The starting design is an antibody Fv directed at a BrnT family toxin. Its heavy chain lies against the toxin's strands and an adjoining loop, while its light chain mainly meets a helical region.

Target: MAITYDPPKRGRTLAERGLDFEDAAVVFAGPVFTFEDIRQDYGECRVVTVGFLAGRMTIIIWTPRGQDRHVFSMRKANVREQKRYAPLIR

Starting design: VH: EVTLKESGPALVKPTQTLTLTCTFSGFSSSKSFVSFGWIRQPPGKALEWLANIFIADHKIYNPSLKNRLTISKDTSKNQVVLTMTNMDPVDTATYYCARVLSLALEVWGQGTMVTVSS VL: DIQMTQSPSSLSASVGDRVTITCLASEDIDSSLAWYQQKPGKAPKLLIYAASTLQSGVPSRFSGSGSGTDYTLTISSLQPEDFATYYCQQYWSFPYTFGGGTKVEIK

The two are predicted to dock like this:
């Protein structure tokens, strides 16, 4: 499955958070916890994946588009979220 | 448009294994992204969460009941199944299945009453 | 485990009254809180999630507020169809625990 995204959003996220949407593939390939979000973006389901990038717990918001994963957001989990999600990640 | 219906025995003897089936319908998108939970309510008492099954077959159980519960999902049959071993009269309750969305219990089934007695 | 303390356990009110129900979590649940309504013999119905977000199709007289450990469900003008038992539930950390319920009765 390929990663897609809005290129300006990728640039802003990399500049502001130091996280590259292209590295979402690394997170998806490792141990994860994934759940559907009640919110929808423009009629598309919103999926949350929690996993790891370079040892840091990382949260990705995405939607399936065909066989691709379209990434909306990528951020580091805070300490409370790390405690919350650690026992759920596999 | 999502609906859920629980089915199973109304009466179970102590020590027996309870098997409950939740049949779901009304999904317009991929069933592989749907998560479910089971909750029970003893007569006249509060709700108790039992188990969830998430995307990619991730399962979590109430730790107080962990060794008695098994949850599974068969999307080809539109079913979620809960098994609870070693039933006891204190397990008498209405059992509900629900769709989990944003980790909340968005849509509930009607419930099925299970009585445990000799 | 996170314990949810709900108060009052019951209340009587008249149609048109403003009703408030409180829910106290034993630790910070970061607004990962839902409110459910249950009428006798029926399944619970989701009213509010994320502490303050109204579920689709729920009347606007229902509102939720709070943060951290302290949460409130408010019914701004009680209607005859609102007589029910109300439950809070935290979904921050499993086991996902419920409050003991608040039974709202007509006076």
């Amino acid at each position: 499955m390929a990663i897609t995204y809005d290129p300006p959003k990728r640039g802003r996220t990399l500049a502001e958070r130091g996280l590259d949407f292209e590295d979402a593939a690394v997170v998806f390939a490792g141990p994860v916890f994934t759940f559907e979000d009640i919110r929808q973006d423009y009629g598309e389901c919103r999926v949350v994946t929690v996993g790891f990038l370079a040892g840091r717990m990382t949260i990705i918001i995405w939607t399936p588009r065909g066989q691709d994963r379209h990434v909306f957001s990528m951020r580091k989990a805070n300490v409370r979220e790390q405690k919350r999600y650690a026992p759920l990640i596999r | 448009e999502v609906t859920l219906k629980e089915s199973g025995p109304a009466l179970v003897k102590p020590t027996q294994t309870l098997t409950l089936t939740c049949t779901f319908s009304g999904f317009s998108s991929s069933k592989s992204f749907v998560s479910f939970g089971w909750i029970r309510q003893p007569p006249g008492k509060a709700l108790e969460w039992l188990a969830n099954i998430f995307i990619a077959d991730h399962k979590i159980y109430n730790p107080s009941l962990k060794n008695r519960l098994t949850i599974s999902k068969d999307t080809s049959k539109n079913q979620v199944v809960l098994t609870m071993t070693n039933m006891d009269p204190v397990d008498t309750a209405t059992y509900y299945c629900a769709r989990v969305l944003s980790l909340a219990l968005e849509v509930w089934g009607q419930g099925t009453m299970v009585t445990v007695s000799s | 485990d996170i314990q949810m303390t709900q108060s009052p356990s019951s209340l009587s009110a008249s149609v048109g009254d403003r009703v408030t129900i409180t829910c106290l979590a034993s630790e910070d649940i970061d607004s990962s809180l839902a409110w459910y309504q249950q009428k006798p013999g029926k399944a619970p119905k989701l009213l509010i999630y994320a502490a303050s977000t109204l579920q689709s199709g729920v009347p606007s007289r229902f509102s939720g507020s709070g943060s951290g450990t302290d949460y409130t469900l408010t019914i701004s003008s009680l209607q005859p169809e609102d007589f029910a038992t109300y439950y809070c539930q935290q979904y921050w950390s499993f086991p996902y625990t419920f409050g003991g319920g608040t039974k709202v009765e007509i006076k």

Residues are numbered sequentially along each chain, not by an antibody scheme. Heavy-chain Arg99 forms a salt bridge with target Glu36, and heavy-chain Ser102 pairs with that residue's backbone. Heavy-chain Phe33, Phe54, Ile55 and Leu103 cover the strands. Light-chain Asp28 and Asp30 pair with target Arg80, and light-chain Trp92 rests against target Arg80 and Arg84. All structures and effects on binding described here come from computation, not experiment.

## Variant 1

In heavy-chain Ser29His + Val34Leu, the original serine has no stable target contact and the valine only grazes target Glu36. Predicted affinity increases, and the variant becomes the parent sequence. Heavy-chain His29 hydrogen-bonds to target Glu36, a plausible source of the gain, although the leucine, which makes no stable contact, could act indirectly.

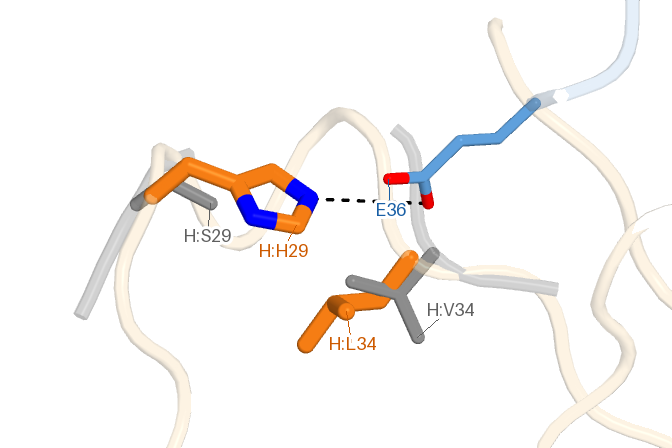
Heavy-chain Ser29His + Val34Leu with target Glu36, showing old side chains in gray, new ones in orange and target residues in blue. Dashes in these pictures mark polar contacts in a single prediction; the discussion ignores those that don't recur across predictions.

## Variant 2

Heavy-chain Phe33Val + light-chain Trp92Glu replaces a ring lying on target Val47, Trp62 and Pro64 and another lying on target Arg80 and Arg84. The pair is computed to be strongly unfavorable. The valine reaches only target Val47, and the glutamate gives up target Arg80. New salt bridges to target Arg84 apparently cannot repay the lost aromatic packing.

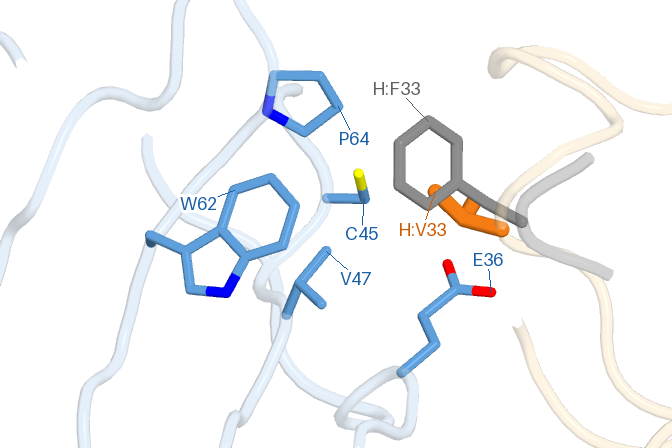
Heavy-chain Phe33Val with target Val47, Trp62 and Pro64.

## Variant 3

Heavy-chain Ile55Tyr + light-chain Phe94Leu alters an isoleucine spanning target Thr34, Phe35 and Glu36 and a phenylalanine touching target Pro87 and Leu88. Predicted affinity decreases. The tyrosine retains only target Thr34 and the leucine only target Leu88, so thinner packing at either site may be responsible.

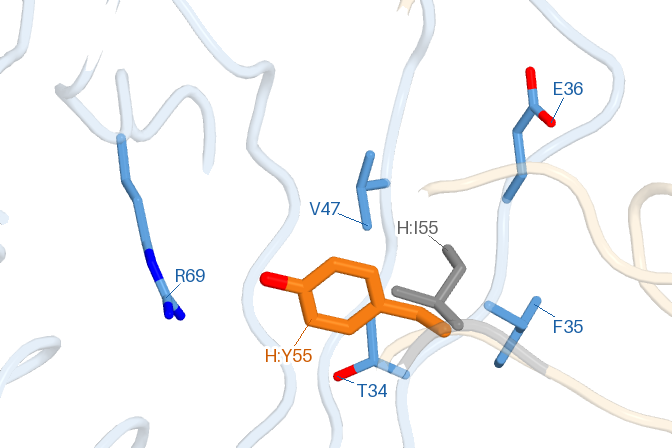
Heavy-chain Ile55Tyr with target Thr34, Phe35 and Glu36.

## Variant 4

Heavy-chain Phe54Glu + Arg99Pro + light-chain Phe94Ile changes residues that contact, respectively, target Phe33, Glu36, and Pro87 with Leu88. A much weaker binder is expected. The salt bridge to target Glu36 disappears, and a carboxylate now lies against nonpolar target Phe33. Both changes are probably costly, and proline may also distort its loop.

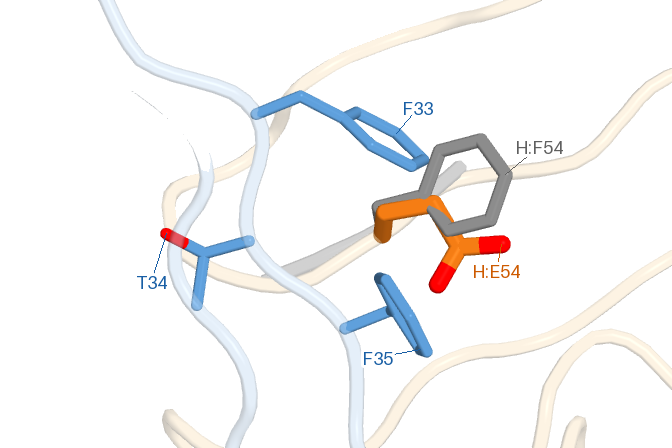
Heavy-chain Phe54Glu with target Phe33, Thr34 and Phe35.

## Variant 5

The mutations are heavy-chain Phe33Val + Ile55Thr + His58Tyr + light-chain Tyr49Gln. On the target, the old residues meet, in order, the Trp62 patch, the Thr34 strand, Phe33 with Leu88 and Arg90, and Ile38. The combination is expected to hurt binding. The new tyrosine keeps most of the histidine's contacts, but the smaller replacements retreat from target Trp62, Phe35, Glu36 and Ile38, again suggesting a cost in packing.

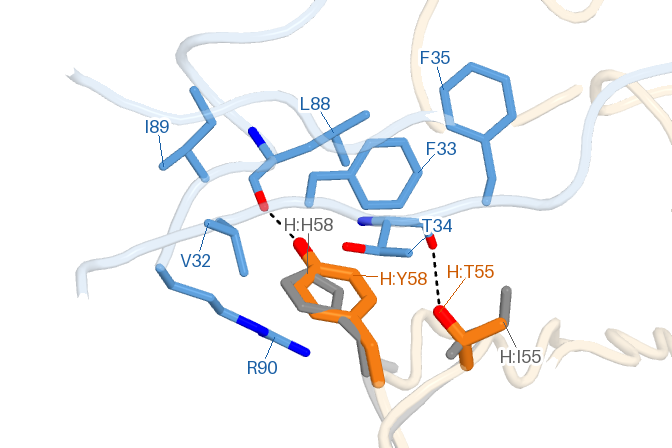
Heavy-chain His58Tyr + Ile55Thr with target Phe33, Thr34, Leu88 and Arg90.

## Variant 6

Among the sites in heavy-chain Phe33Tyr + Ser35Asp + Asp57Asn + Glu106His, only the phenylalanine has stable contacts, with target Val47, Trp62 and Pro64. The set is predicted to be beneficial and is carried into the parent sequence.

The tyrosine adds target Cys45, the asparagine makes a backbone hydrogen bond with target Arg90, and the histidine meets target Ile38. The new aspartate lies against target Phe35 and hydrogen-bonds to the backbone of target Glu36, despite their like charges. The broader interface probably outweighs that repulsion, but no single mutation can be credited.

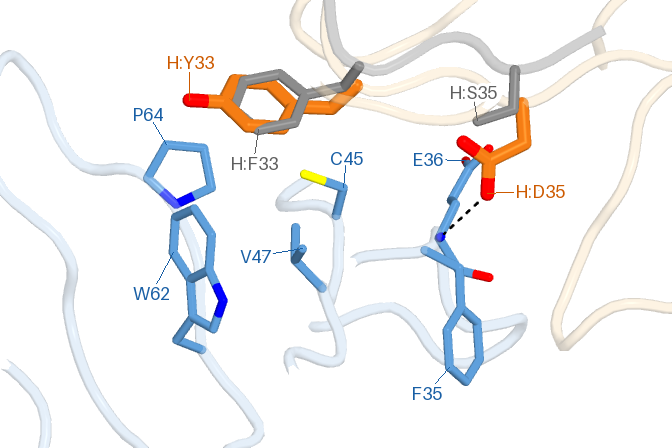
Heavy-chain Phe33Tyr + Ser35Asp with target Phe35, Glu36, Cys45 and Trp62.

## Variant 7

Heavy-chain Asp35Arg + Ile55Phe + Leu101Tyr enlarges side chains that all touch target Glu36. Predicted affinity decreases sharply. The complex cannot be modelled reliably, so contacts offer no explanation, though crowding along the strand is possible.

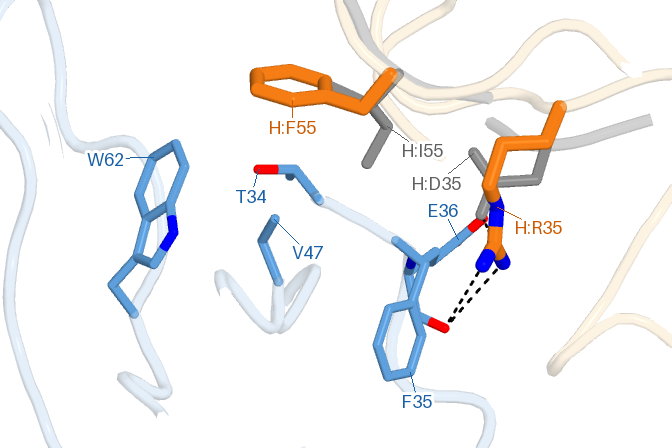
Heavy-chain Asp35Arg + Ile55Phe with target Thr34, Phe35 and Glu36.

## Variant 8

Heavy-chain His29Leu + Arg99Ala + light-chain Trp92Gln replaces polar partners of target Glu36 and the ring on target Arg80 and Arg84. The result is predicted to be highly deleterious. Neither leucine nor alanine holds a target contact, while glutamine hydrogen-bonds to both target arginines. Leaving target Glu36 with fewer partners is a likely cause, perhaps compounded by losing the ring.

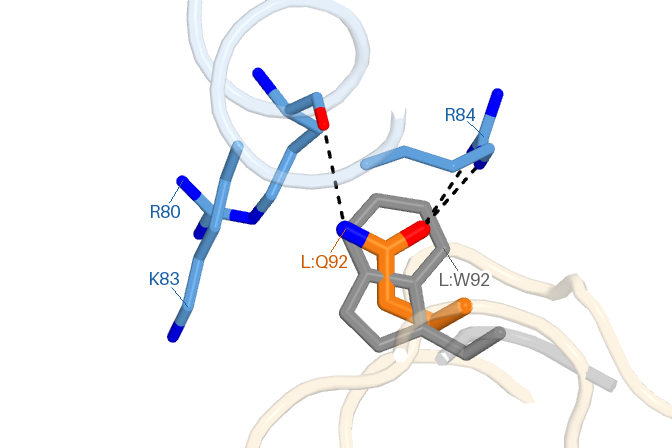
Light-chain Trp92Gln with target Arg80, Lys83 and Arg84.

## Variant 9

Heavy-chain Ile55Tyr + His106Tyr + light-chain Ser32Tyr changes residues touching the target's Thr34 strand, Ile38 and Arg84, respectively. Predicted affinity is essentially unchanged, and the parent sequence stays. Heavy-chain Tyr55 again reaches only target Thr34, heavy-chain Tyr106 keeps target Ile38, and light-chain Tyr32 trades a hydrogen bond for packing against target Arg84. Gains and losses may cancel.

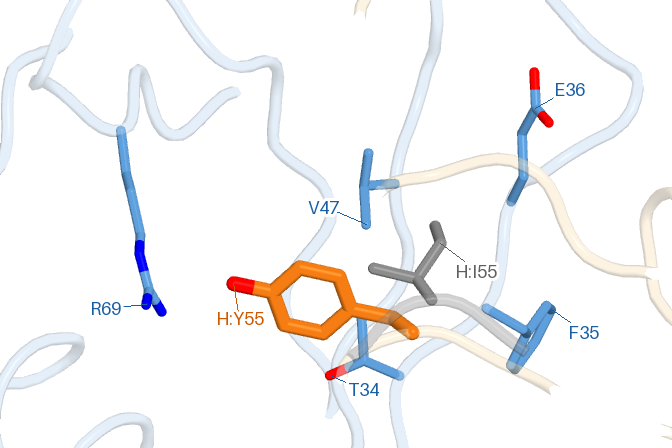
Heavy-chain Ile55Tyr with target Thr34, Phe35, Glu36 and Val47.

## Variant 10

In heavy-chain Asp35Tyr + Arg99Lys, both original residues engage target Glu36, the aspartate by hydrogen bonding and the arginine by a salt bridge. The change is expected to hurt binding greatly. Lysine preserves the bridge, but tyrosine packs without hydrogen bonding, and heavy-chain Ile55 loses target Phe35 and Glu36. Bulk at heavy-chain position 35 is the likelier cause, although it is not tested alone.

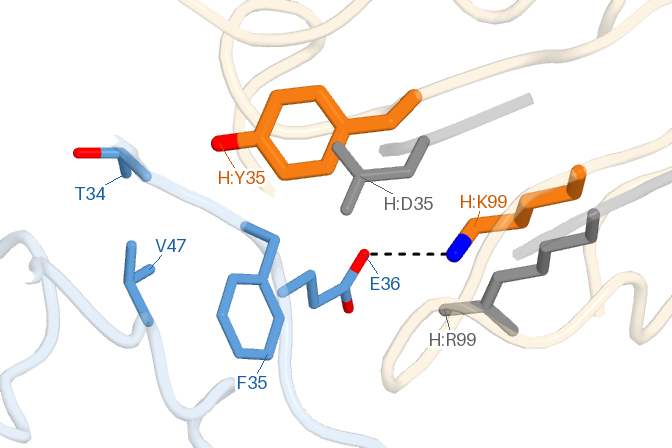
Heavy-chain Asp35Tyr + Arg99Lys with target Phe35 and Glu36.

## Variant 11

Heavy-chain Tyr33Ile + Arg99Asn + Leu103Glu + light-chain Asp30Trp alters contacts with the target's Trp62 patch, Glu36, Phe33 with Phe35, and Arg80, in that order. This variant is expected to be a far weaker binder. The glutamate leaves the target phenylalanines for target Arg84 and Tyr85, the isoleucine misses target Trp62, and both other sites lose salt bridges. These losses probably accumulate.

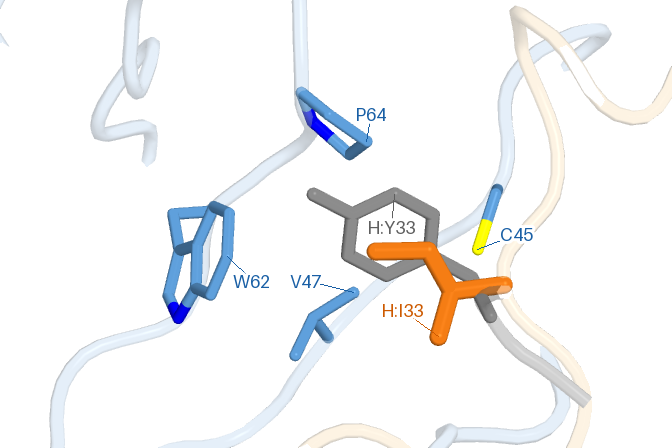
Heavy-chain Tyr33Ile with target Cys45, Val47, Trp62 and Pro64.

## Variant 12

Heavy-chain Asp35Glu + light-chain Phe94Pro lengthens the acid beside target Phe35 and Glu36 and replaces the ring on target Leu88. The computed effect is unfavorable. Both sites keep their neighbors, but a backbone hydrogen bond to target Glu36 is lost, as is the bond from heavy-chain His58 to target Arg90. The longer acid may fit less well, or proline may cover the helix less fully.

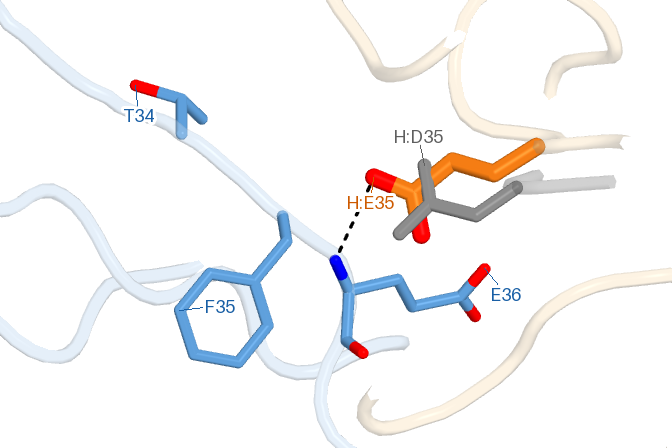
Heavy-chain Asp35Glu with target Thr34, Phe35 and Glu36.

## Variant 13

In heavy-chain Lys31Pro + Ala56Gly + Lys59Glu, the first two sites lack stable target contacts and the third only brushes target Arg90. The mutations are expected to help binding, and all enter the parent sequence. No new contact explains this, and heavy-chain Asp35 even loses a backbone hydrogen bond to target Glu36. Altered loop shape or reduced positive charge might contribute.

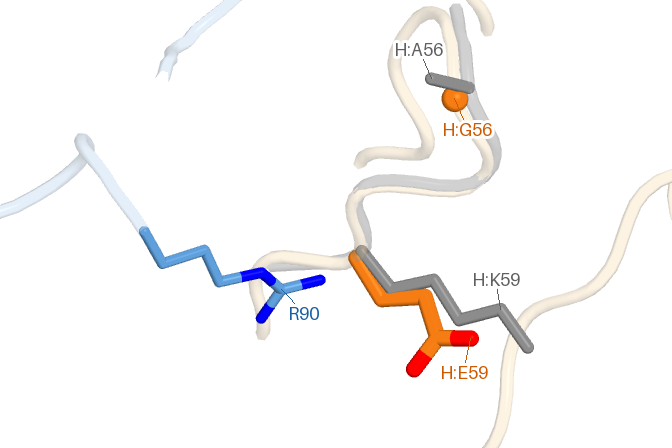
Heavy-chain Lys59Glu + Ala56Gly with target Arg90.

## Variant 14

Heavy-chain Ile55Val + Leu101Lys + Leu103Val changes aliphatic residues that together cover target Phe33 through Glu36, Ile38 and Val47. Predicted affinity decreases. The lysine keeps its predecessor's contacts and adds target Asp37, but heavy-chain Val55 loses target Glu36 and Val47, and heavy-chain Val103 loses both target phenylalanines. Valine seems too short for these sites.

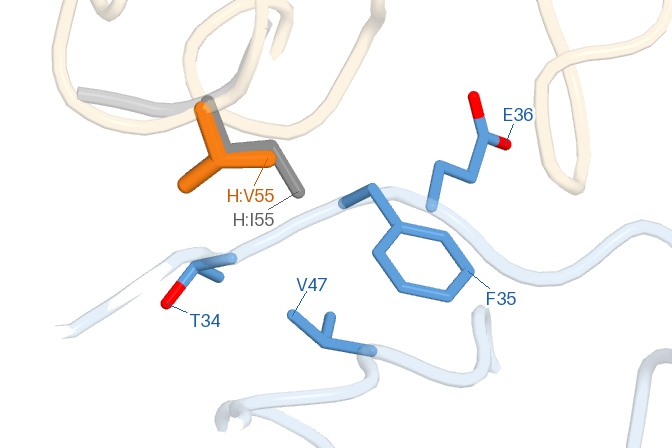
Heavy-chain Ile55Val with target Thr34, Phe35, Glu36 and Val47.

## Variant 15

Heavy-chain Tyr33Phe + Val100Ile modifies the ring on target Cys45, Val47, Trp62 and Pro64 and a valine that skims target Glu36. The pair is predicted to be neutral and is not retained. The phenylalanine loses only target Cys45, and the isoleucine remains peripheral, suggesting that the ring matters more than its hydroxyl.

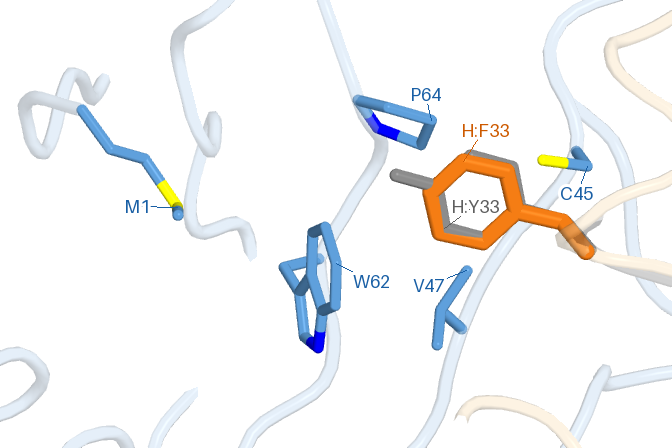
Heavy-chain Tyr33Phe with target Cys45, Val47, Trp62 and Pro64.

## Variant 16

Heavy-chain Tyr33Phe + Arg99Lys + Leu103Ser + light-chain Phe94Leu involves the respective partners of the target's Trp62 patch, Glu36, Phe33 with Phe35, and Leu88. A weaker binder is expected. The salt bridge and most contacts persist, but the serine leaves both target phenylalanines, which plausibly explains the decline. Because this decline is milder than in variant 10, the shared lysine is unlikely to explain that earlier result alone.

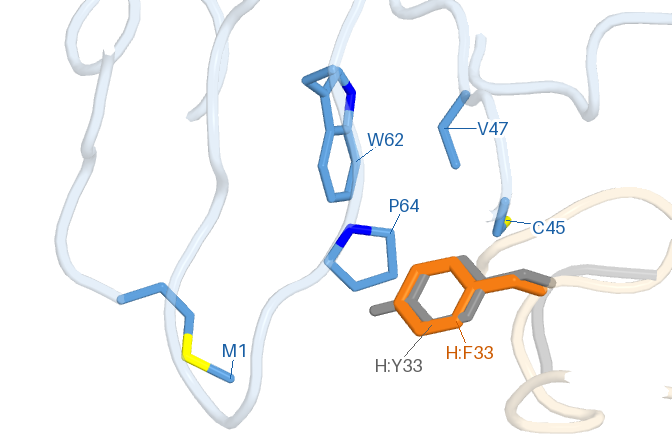
Heavy-chain Tyr33Phe with target Cys45, Trp62 and Pro64.

## Variant 17

In heavy-chain His29Tyr + Asp35Tyr + His58Gln + light-chain Asp30Trp, the first two original residues hydrogen-bond to target Glu36, the third bonds to target Leu88, and the last pairs with target Arg80. The set is computed to be very unfavorable. Heavy-chain Tyr29 and Gln58 preserve their sites' contacts, but the tryptophan forfeits a salt bridge. As in variant 10, heavy-chain Tyr35 lacks the aspartate's hydrogen bonding and heavy-chain Ile55 loses packing, consistent with crowding.

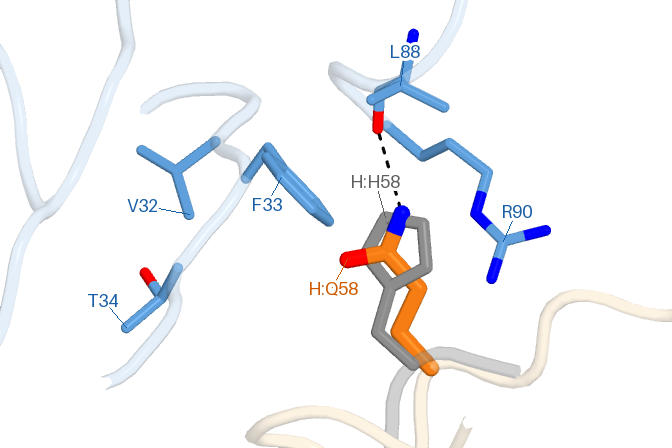
Heavy-chain His58Gln with target Phe33, Leu88 and Arg90.

## Variant 18

Heavy-chain Tyr33Phe + Phe54Trp + Arg99His + His106Phe changes residues on the target's Trp62 patch, Phe33 with Phe35, Glu36, and Ile38, respectively. The combination is predicted to be deleterious. The tryptophan adds target Leu88, but the new phenylalanines give up target Cys45, Val47 and Ile38, and histidine offers target Glu36 only a hydrogen bond. The missing salt bridge and lost packing probably outweigh the gains.

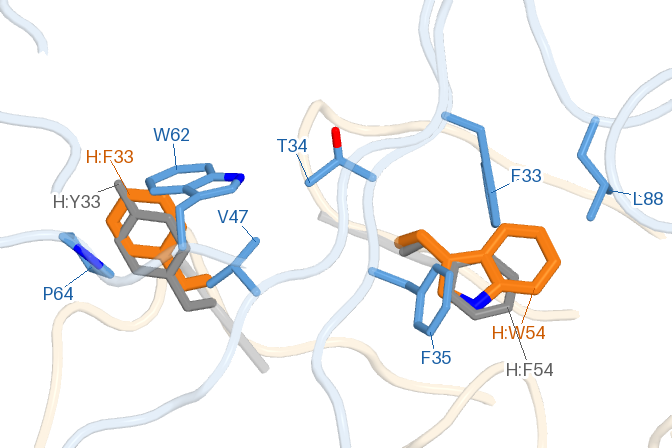
Heavy-chain Tyr33Phe + Phe54Trp with target Phe33, Phe35, Trp62 and Leu88.

## The resulting design

Variant 13 is the best overall, with predicted affinity far above that of the starting design. It carries heavy-chain Ser29His + Lys31Pro + Phe33Tyr + Val34Leu + Ser35Asp + Ala56Gly + Asp57Asn + Lys59Glu + Glu106His and an unchanged light chain.

Final design: VH: EVTLKESGPALVKPTQTLTLTCTFSGFSHSPSYLDFGWIRQPPGKALEWLANIFIGNHEIYNPSLKNRLTISKDTSKNQVVLTMTNMDPVDTATYYCARVLSLALHVWGQGTMVTVSS VL: DIQMTQSPSSLSASVGDRVTITCLASEDIDSSLAWYQQKPGKAPKLLIYAASTLQSGVPSRFSGSGSGTDYTLTISSLQPEDFATYYCQQYWSFPYTFGGGTKVEIK

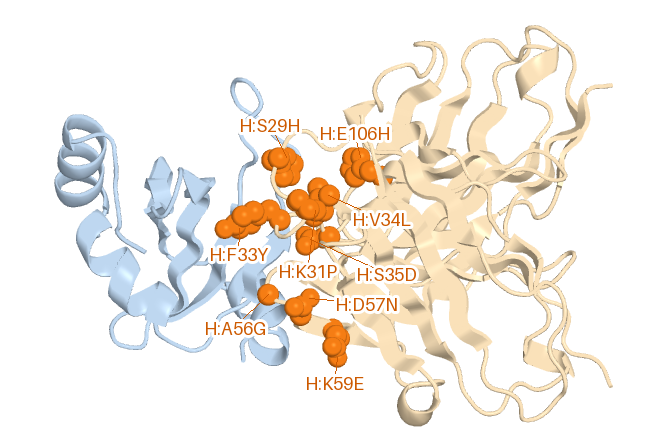
The whole final complex, with the target in pale blue, the binder in pale orange and side chains that differ from the start as orange spheres.

Every variant combines mutations, so preferences at individual positions remain inferences. The predictions favor a polar network around target Glu36: arginine at heavy-chain position 99, a hydrogen-bond donor at heavy-chain position 29, a compact aspartate at heavy-chain position 35, and backbone pairing by heavy-chain Ser102.

Around this network they favor well-fitted nonpolar side chains. Tyrosine or phenylalanine at heavy-chain position 33 covers target Trp62, heavy-chain Ile55 spans the strands, and heavy-chain Phe54 and Leu103 cover target Phe33 and Phe35. On the helical side, the favored designs keep light-chain Asp28 and Asp30 beside target Arg80, light-chain Trp92 against target Arg80 and Arg84, and light-chain Phe94 on target Leu88.

The predictions disfavor bulky residues at heavy-chain position 35, removal of the salt bridges to target Glu36 or Arg80, and smaller or charged replacements for the side chains covering the target's aromatic residues.